Mutations in a nanobody against a heavy metal-binding domain-containing protein

The target is a heavy metal-binding domain-containing protein from Pseudomonadota.

Target sequence: MDKVLFTTENLPEGLIVKEVFGMIQVTGTVEVSNKGVIRGLLERKRNEYQEVIDSFVNSAPSEANAILGVQISTSSQQFSNGTFLYITYIGTPATIENVQA

Starting nanobody (the binder), numbered sequentially along the chain: QVQLQESGGGLVQAGGSLRLSCAASGTISIIITMGWYRQAPGKERELVASILVDGTTDYADSVKGRFTISRDNAKNTVYLQMNSLKPEDTAVYYCAVEVLFPSPSDPYKPYWGQGTQVTVSS

Co-folded model of the target and the binder:
């Protein structure tokens, strides 16, 4: 939960990559519709999307302080009682640090 | 931030047709759902139709067979084709989108349009 996520593999000026770890991937499931009702827009009591990204961050090695090249992909499955979204986060955990810090 | 621009509402006779459009602009990662909701006087806001990023659709039972939702991912625009309109379809129609961000502090955010009036006269 204290890791910085980057959608690019190129860091902003002033940051360097010290170490790179193996790729991680997490897939979570969110019910996005039940009987035609989009969950979350009218009844936002839970943040199921946060649960997925938290699981992704927690799968990285404890020594990593960043995850690089983060990509999100989605697929969906429609059943008679609802529609479910499968959300996959992929990224490369790393240790980054300030230049000259 | 995402901004929504709705268009296409108006007054139409029963049996007629209207086409609503809603274009999303701004900083967008993945638009998970685009949808149309409506609220008639004295009633709660209800889902009319939704469409997922992969084109999967859901419709309220009251509009199935009459309304068609579609989206143009290149333009980040959602459409609602409303055919065989009935007086019961009279409502303010709202565009809504759900956007997913790769951000641990706010990975999900819904956005609402200001609404457009649809009035179906008998």
């Amino acid at each position: 939960m204290d890791k910085v996520l980057f959608t690019t593999e190129n860091l902003p000026e002033g940051l360097i990559v010290k170490e790179v770890f193996g790729m991680i991937q997490v897939t979570g499931t969110v019910e996005v519709s039940n009987k035609g009702v989009i969950r979350g827009l009218l009844e936002r009591k839970r943040n199921e999307y946060q649960e997925v990204i938290d699981s992704f961050v927690n799968s990285a090695p404890s020594e990593a302080n960043a995850i690089l090249g983060v990509q999100i992909s989605t697929s969906s499955q429609q059943f008679s009682n609802g529609t479910f979204l499968y959300i996959t986060y992929i990224g490369t955990p790393a240790t980054i640090e300030n230049v000259q810090a | 931030q995402v901004q929504l621009q709705e268009s296409g509402g108006g007054l139409v006779q029963a049996g007629g047709s209207l086409r609503l459009s809603c274009a999303a602009s701004g900083t967008i990662s993945i638009i998970i759902t685009m949808g149309w909701y409506r609220q008639a006087p004295g009633k709660e806001r209800e889902l009319v139709a939704s469409i997922l990023v992969d084109g999967t659709t859901d419709y309220a039972d009251s509009v199935k067979g009459r309304f068609t939702i579609s989206r143009d991912n290149a333009k980040n625009t959602v459409y609602l084709q409303m055919n065989s309109l009935k007086p019961e379809d009279t409502a303010v129609y709202y565009c809504a989108v759900e956007v997913l961000f790769p951000s641990p502090s706010d990975p999900y955010k819904p956005y609402w349009g200001q609404g457009t009036q649809v009035t179906v006269s008998s």

All structures and binding effects are predictions from computer models of the interface, not measurements.

1. Together, Ser29 to Asp, Ile30 to Glu, Pro102 to Val and Pro110 to Ala probably leave the binder binding much more tightly. In CDR1, Glu30 keeps the old packing on target Ile72 and adds hydrogen bonds to Thr74 and its backbone. In CDR3, Val102 extends proline's contacts with target Thr7 and Ile72 to the nonpolar Leu5 and Val70. Asp29 and Ala110 only graze the target. This mutant becomes the parent sequence.

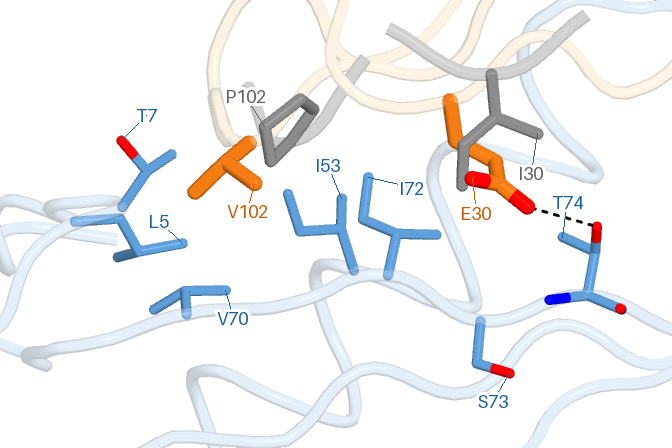
Pro102 to Val and Ile30 to Glu near target Leu5, Val70, Ile72 and Thr74, with old side chains gray, new ones orange and target residues blue. In every panel, a dashed line is a polar contact in that particular model; the discussion ignores those that don't recur across predictions.

2. The Leu52 to Asn and Ser103 to Thr substitutions greatly reduce predicted affinity. The mutant has no reliable pose and is discarded. Leu52 in CDR2 only brushes target Val32, Leu41, Ser76 and Thr83, and Ser103 brushes Ile53, so the contacts do not explain so large a loss.

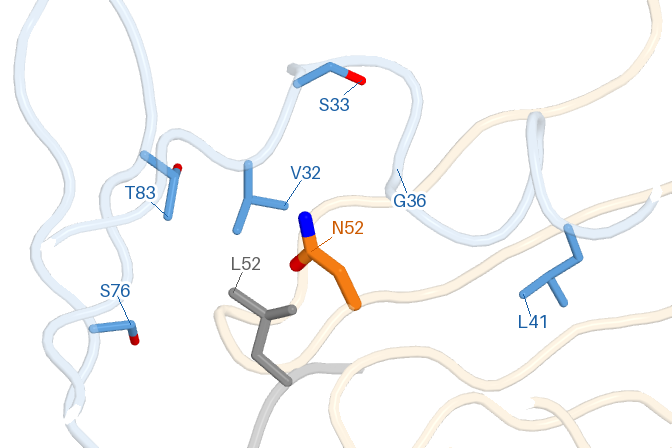
Leu52 to Asn near target Val32, Leu41, Ser76 and Thr83.

3. The next mutations are Val53 to Thr, Ala96 to His, Pro104 to Trp and Tyr108 to Phe: predicted binding worsens sharply. His96 loses alanine's packing on target Leu42, and Trp104 trades the nonpolar Leu5 and Ile53 for Asp2. Thr53 and Phe108 keep their predecessors' contacts. Lost hydrophobic packing may be responsible, and the parent sequence stays.

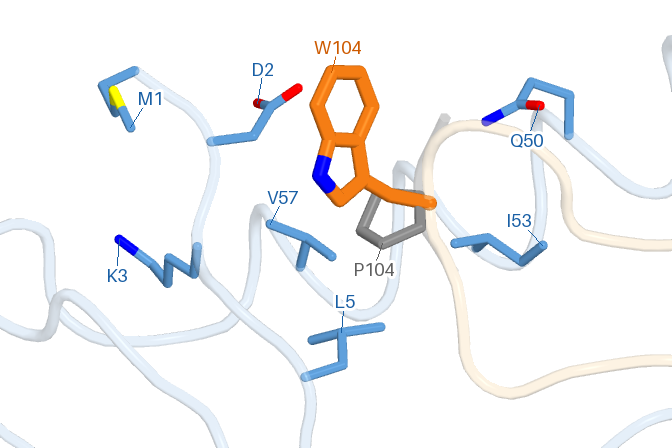
Pro104 to Trp near target Asp2, Leu5, Gln50 and Ile53.

4. For Ser50 to Thr, Leu100 to Met, Phe101 to Tyr and Pro107 to Asp, the model expects binding to fall steeply. It cannot place the mutant reliably, and none is kept. In the parent sequence, Leu100 rests on target Tyr49, Ile72 and Ile87, and Pro107 on Gln50 and Ile53. A charge beside Ile53 could be costly, though this mutant cannot isolate it.

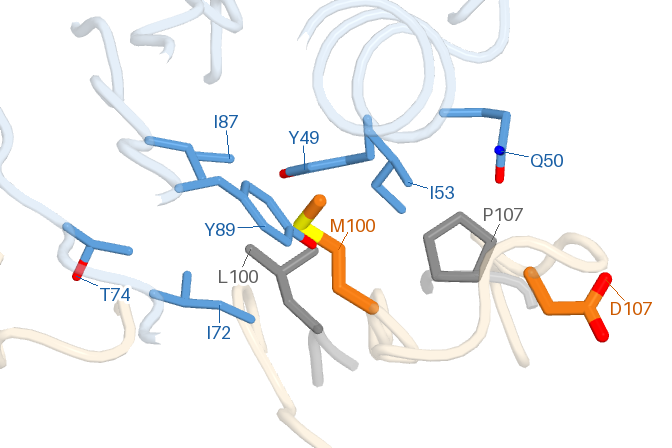
Leu100 to Met and Pro107 to Asp near target Tyr49, Ile53, Ile72 and Ile87.

5. Once Ile32 to Ala and Tyr108 to Asn are introduced, the nanobody is predicted to be a far weaker binder. No dependable pose emerges, and both are dropped. Binder Ile32 packs on target Tyr49, Thr74 and Leu85, and Tyr108 on Arg46 and Tyr49, so shrinking both likely uncovers Tyr49.

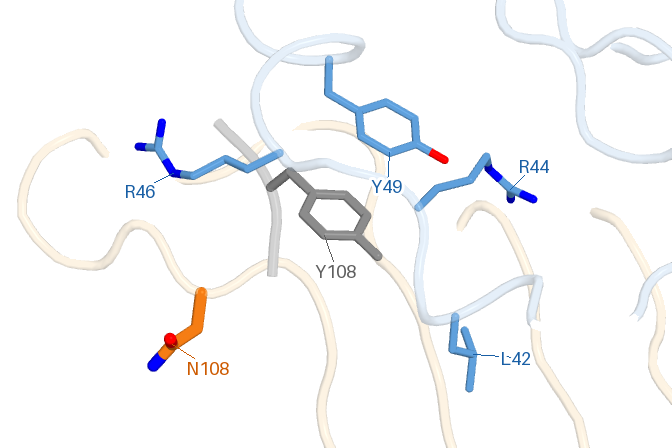
Tyr108 to Asn, laid onto the parent sequence's pose, near target Arg46 and Tyr49.

6. Per the model, binding after Asp106 to Thr and Tyr108 to Met moves downward. Neutral Thr106 cannot form aspartate's salt bridge with target Arg46, and Met108 keeps Tyr49 but loses the ring's packing on Arg46. Releasing this arginine plausibly contributes, although CDR2 also loses hydrogen bonds to target Ser76. Neither mutation is retained.

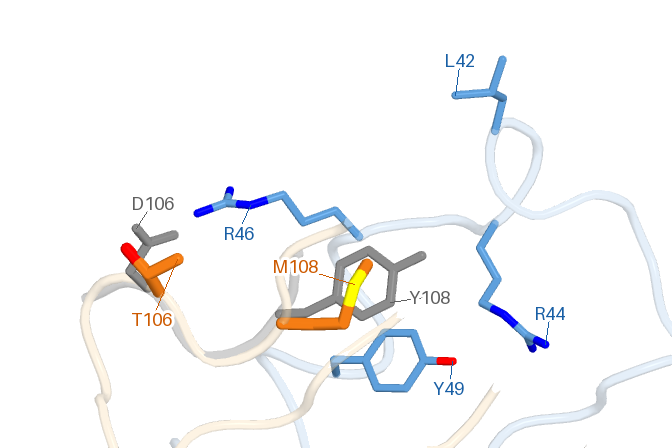
Tyr108 to Met and Asp106 to Thr near target Arg46 and Tyr49.

7. Ser105 to Thr probably leaves the binder binding about as tightly. A backbone hydrogen bond to target Arg46 gives way to glancing contact with Arg46 and Gln50, suggesting that this bond matters little. The parent sequence keeps serine.

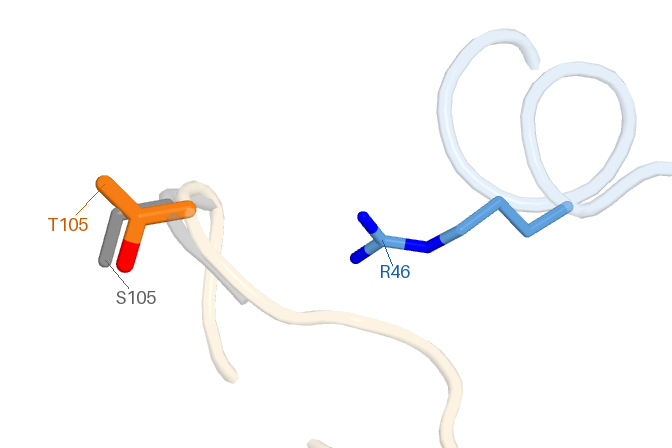
Ser105 to Thr beside target Arg46.

8. The Glu30 to Ile and Val102 to Pro substitutions greatly reduce predicted affinity. Ile30 cannot hydrogen-bond to target Thr74, and Pro102 no longer reaches Leu5 or Val70. Binder Phe101 also loses its backbone hydrogen bond to target Tyr89. Since Asp29 and Ala110 remain, the first mutant's gain appears to depend on Glu30, Val102 or both, and both stay.

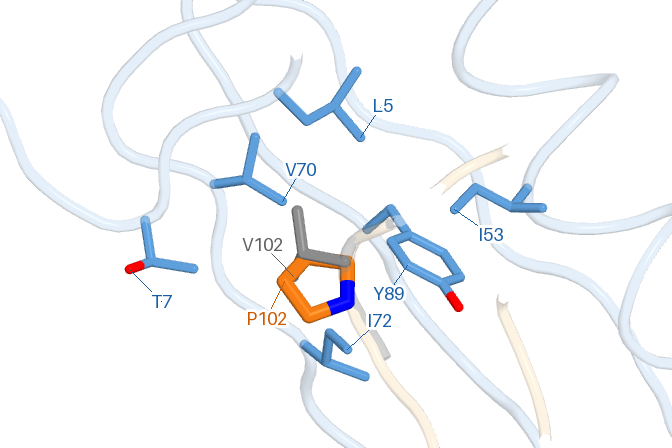
Val102 to Pro near target Leu5, Thr7, Val70, Ile72 and Tyr89.

9. With Thr56 to Ile and Ala96 to Tyr, predicted binding improves. Thr56 in CDR2 hydrogen-bonds to target Ser76 and packs on Gln78; the larger Ile56 gives up that bond but packs across Ser76, Gln77, Gln78 and Thr83. Tyr96 touches target Leu42 more lightly than alanine does, while binder Glu98 gains a salt bridge with Lys45. The broader packing or the new ion pair may account for the gain. This mutant becomes the parent sequence.

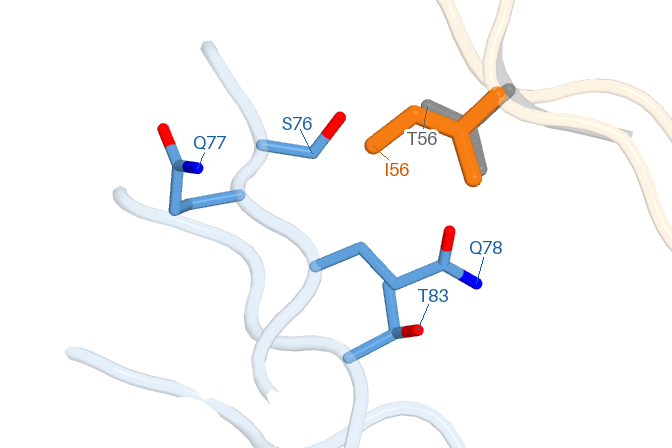
Thr56 to Ile against target Ser76, Gln77, Gln78 and Thr83.

10. For Ile32 to Ala and Ser103 to Asp, the model expects binding to fall. Ala32 loses target Tyr49 and Thr74 and hardly reaches Leu85, whereas position 103 skims Ile53 either way. The missing hydrophobic bulk is the likelier cause, though the added charge is not excluded. Both are dropped.

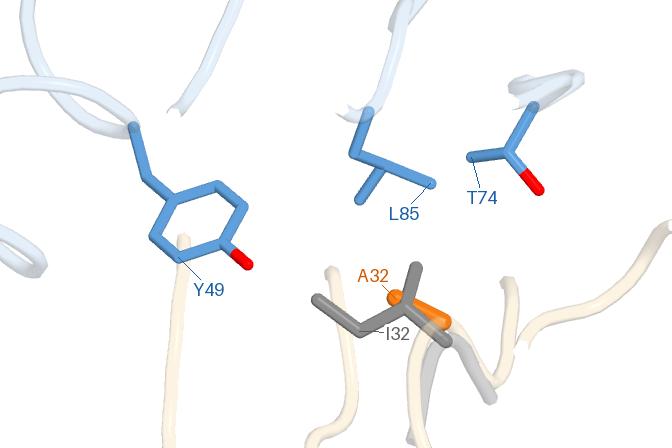
Ile32 to Ala near target Tyr49, Thr74 and Leu85.

11. Once Pro104 to Tyr is introduced, predicted binding is neither appreciably tighter nor weaker. Tyrosine keeps the packing on target Val57 and the backbone hydrogen bond to Gln50. It exchanges Leu5 and Ile53 for Asp2 and Asp54, and a hydrogen bond to Asp54 may offset the lost nonpolar contact. Proline stays.

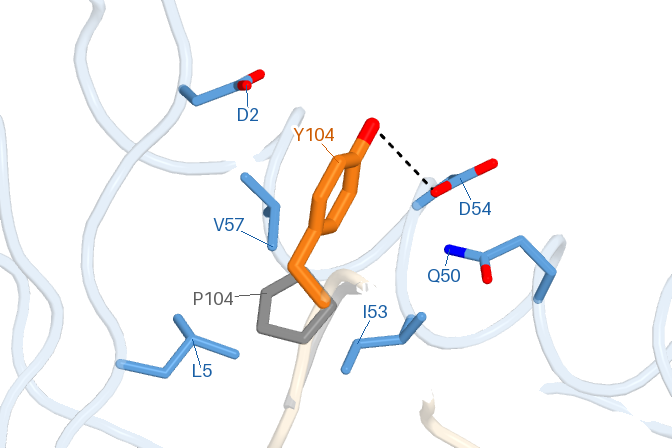
Pro104 to Tyr near target Asp2, Leu5, Gln50, Ile53, Asp54 and Val57.

12. Per the model, binding after Glu30 to Lys, Asp54 to Gly, Leu100 to Lys and Tyr108 to Trp moves sharply downward. The mutant lacks a trustworthy pose and is discarded. Lys100 would bring a charge to target Tyr49, Ile72 and Ile87. The side chains that hydrogen-bond to target Thr74 and Ser76 are also replaced, so no single cause can be assigned.

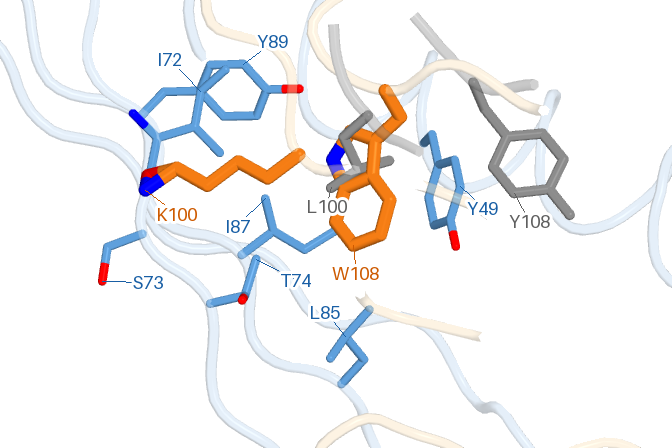
Tyr108 to Trp and Leu100 to Lys near target Tyr49, Ile72, Leu85 and Ile87.

13. Leu100 to Val probably leaves the binder binding more tightly. The shorter side chain keeps target Tyr49 and Ile87 but releases Ile72. Elsewhere, binder Tyr37 gains packing on target Ile38, Tyr96 packs on Leu42, and Ser50 hydrogen-bonds to Asn34, while CDR1 loses some packing on Tyr49 and Thr74. Valine may let the binder settle differently, since its own contacts do not explain the gain. This mutant becomes the parent sequence.

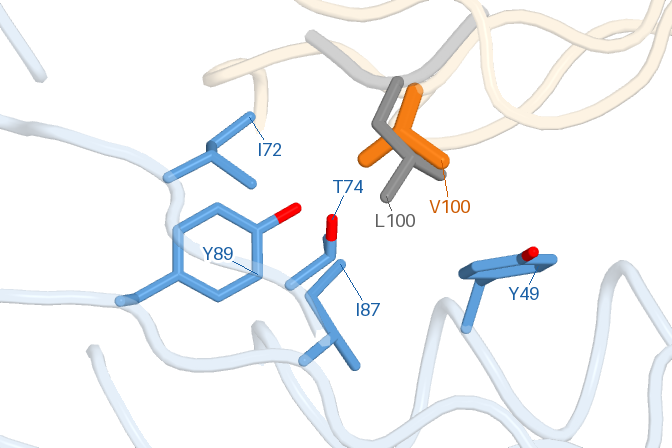
Leu100 to Val near target Tyr49, Ile72 and Ile87.

14. The Leu52 to Tyr, Glu98 to Arg, Ser103 to Arg and Pro104 to Glu substitutions greatly reduce predicted affinity. The pose is uncertain, and none is kept. Arg98 would face target Lys45 with a like charge in place of a salt bridge. Glu104 would put a charge where proline covers target Leu5, Ile53 and Val57. Either could contribute, as could added bulk at 52 beside target Val32.

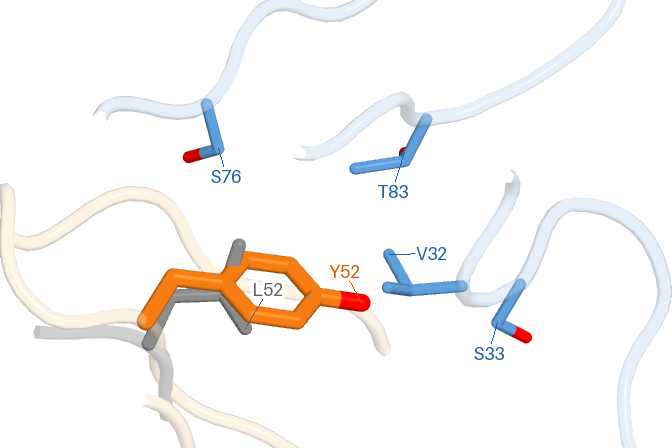
Leu52 to Tyr near target Val32, Ser33, Ser76 and Thr83.

15. The next mutations are Tyr96 to Phe, Val102 to Ile, Pro104 to Phe and Ser105 to Ile: predicted binding worsens greatly. Phe96 loses target Leu42, and Phe104 leaves Leu5 and Ile53 for Asp54, without a hydroxyl to hydrogen-bond to it. Ile102 adds target Leu5 and Gln71, evidently without compensating, and position 105 still only grazes Gln50. The parent sequence stays.

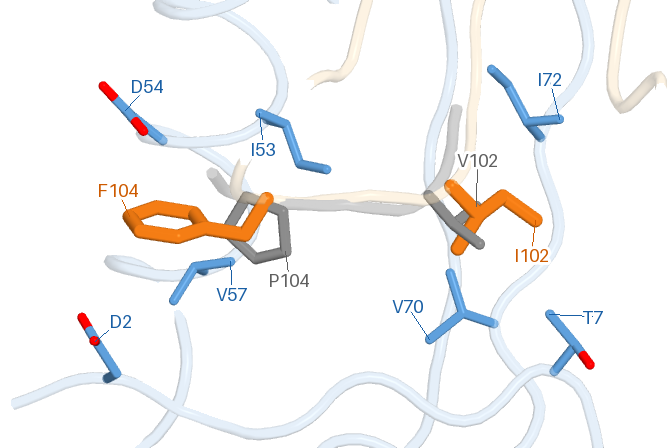
Val102 to Ile and Pro104 to Phe near target Ile53, Asp54, Val57, Val70 and Ile72.

16. For Asp58 to Thr and Val100 to Thr, the model expects binding to fall steeply. Position 58 makes only light contacts before and after. Thr100 resembles valine in shape but replaces a methyl with a hydroxyl, and it loses target Ile87. The hydrogen bonds from binder Phe101 to target Tyr89 and from Ser50 to Asn34 also disappear. Polarity at 100 is the likelier cause, and neither mutation is kept.

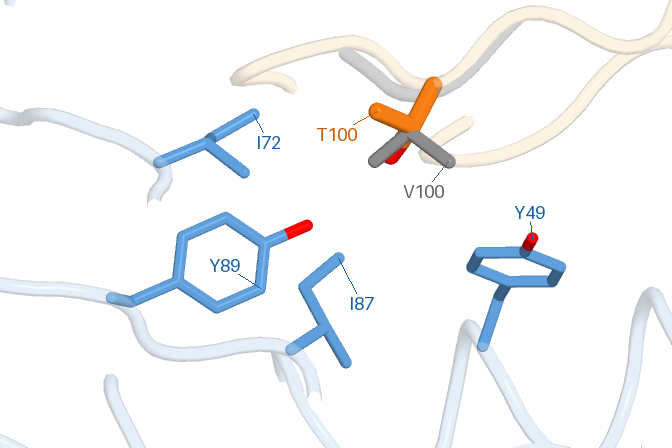
Val100 to Thr near target Tyr49, Ile87 and Tyr89.

17. Once Leu52 to Met, Val53 to Phe, Val102 to Gly and Pro107 to Tyr are introduced, the nanobody is predicted to be a much weaker binder. It has no reliable pose and is discarded. Gly102 has no side chain to cover target Thr7, Val70 and Ile72, and Tyr107 may crowd Gln50 and Ile53. With the CDR2 mutations also present, these remain inferences.

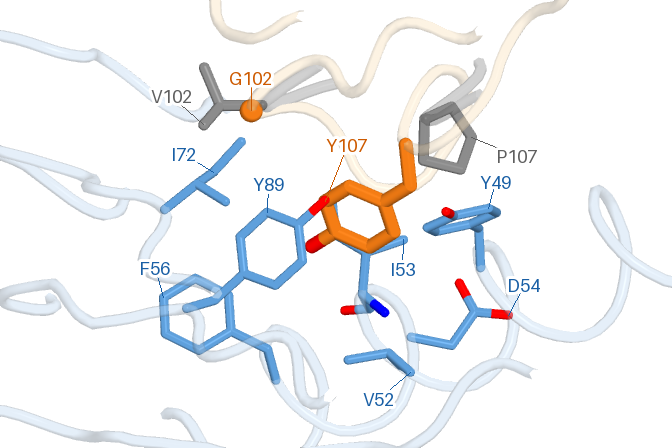
Pro107 to Tyr and Val102 to Gly, laid onto the parent sequence's pose, near target Tyr49, Ile53 and Ile72.

The best design is mutant 13, predicted to bind far more tightly than the start, with a confidently modelled interface. It carries Asp29, Glu30, Ile56, Tyr96, Val100, Val102 and Ala110.

Final sequence: QVQLQESGGGLVQAGGSLRLSCAASGTIDEIITMGWYRQAPGKERELVASILVDGITDYADSVKGRFTISRDNAKNTVYLQMNSLKPEDTAVYYCYVEVVFVSPSDPYKAYWGQGTQVTVSS

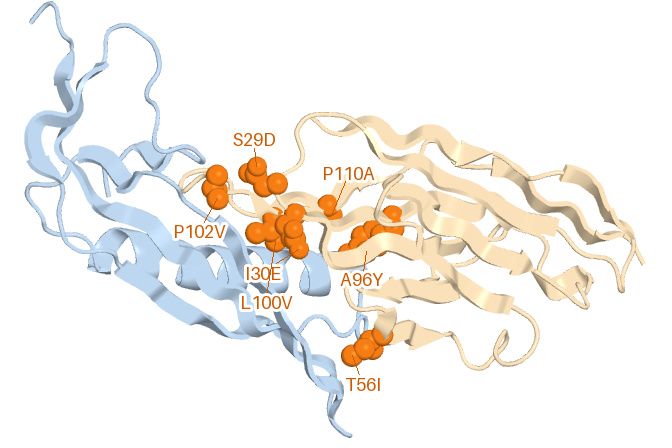
The final complex, with the target pale blue, the binder pale orange and side chains that differ from the start as orange spheres.

The predictions favor a binder whose CDR3 lays compact, nonpolar side chains across the target's strands and helices: Val100 on Tyr49 and Ile87, Val102 on Thr7, Val70 and Ile72, and Pro104 and Pro107 around Ile53. Only Val100 is shown to help on its own, and tyrosine is tolerated at 104. CDR3 backbone hydrogen bonds to target Gln50 and Tyr89 accompany this packing. Near the target's basic residues, the predictions favor an acidic Glu98 opposite Lys45 and an aromatic Tyr108 against Arg46 and Tyr49, with Tyr96 on nearby Leu42.

Outside CDR3, they favor hydrophobic Ile32, Leu52 and Ile56 on target Leu85, Val32 and Gln78 respectively, and polar Ser50 and Asp54 hydrogen-bonded to Asn34 and Ser76. Framework Tyr37 and Trp112 cover target Ile38. Glu30 may help, although it is not among the final model's main contacts.

Judging from mutants with several mutations each, the predictions disfavor polar or charged side chains at binder position 100, a positive charge at 98, truncation at 32 or 102, replacement of Leu52, and loss of the ring at 108.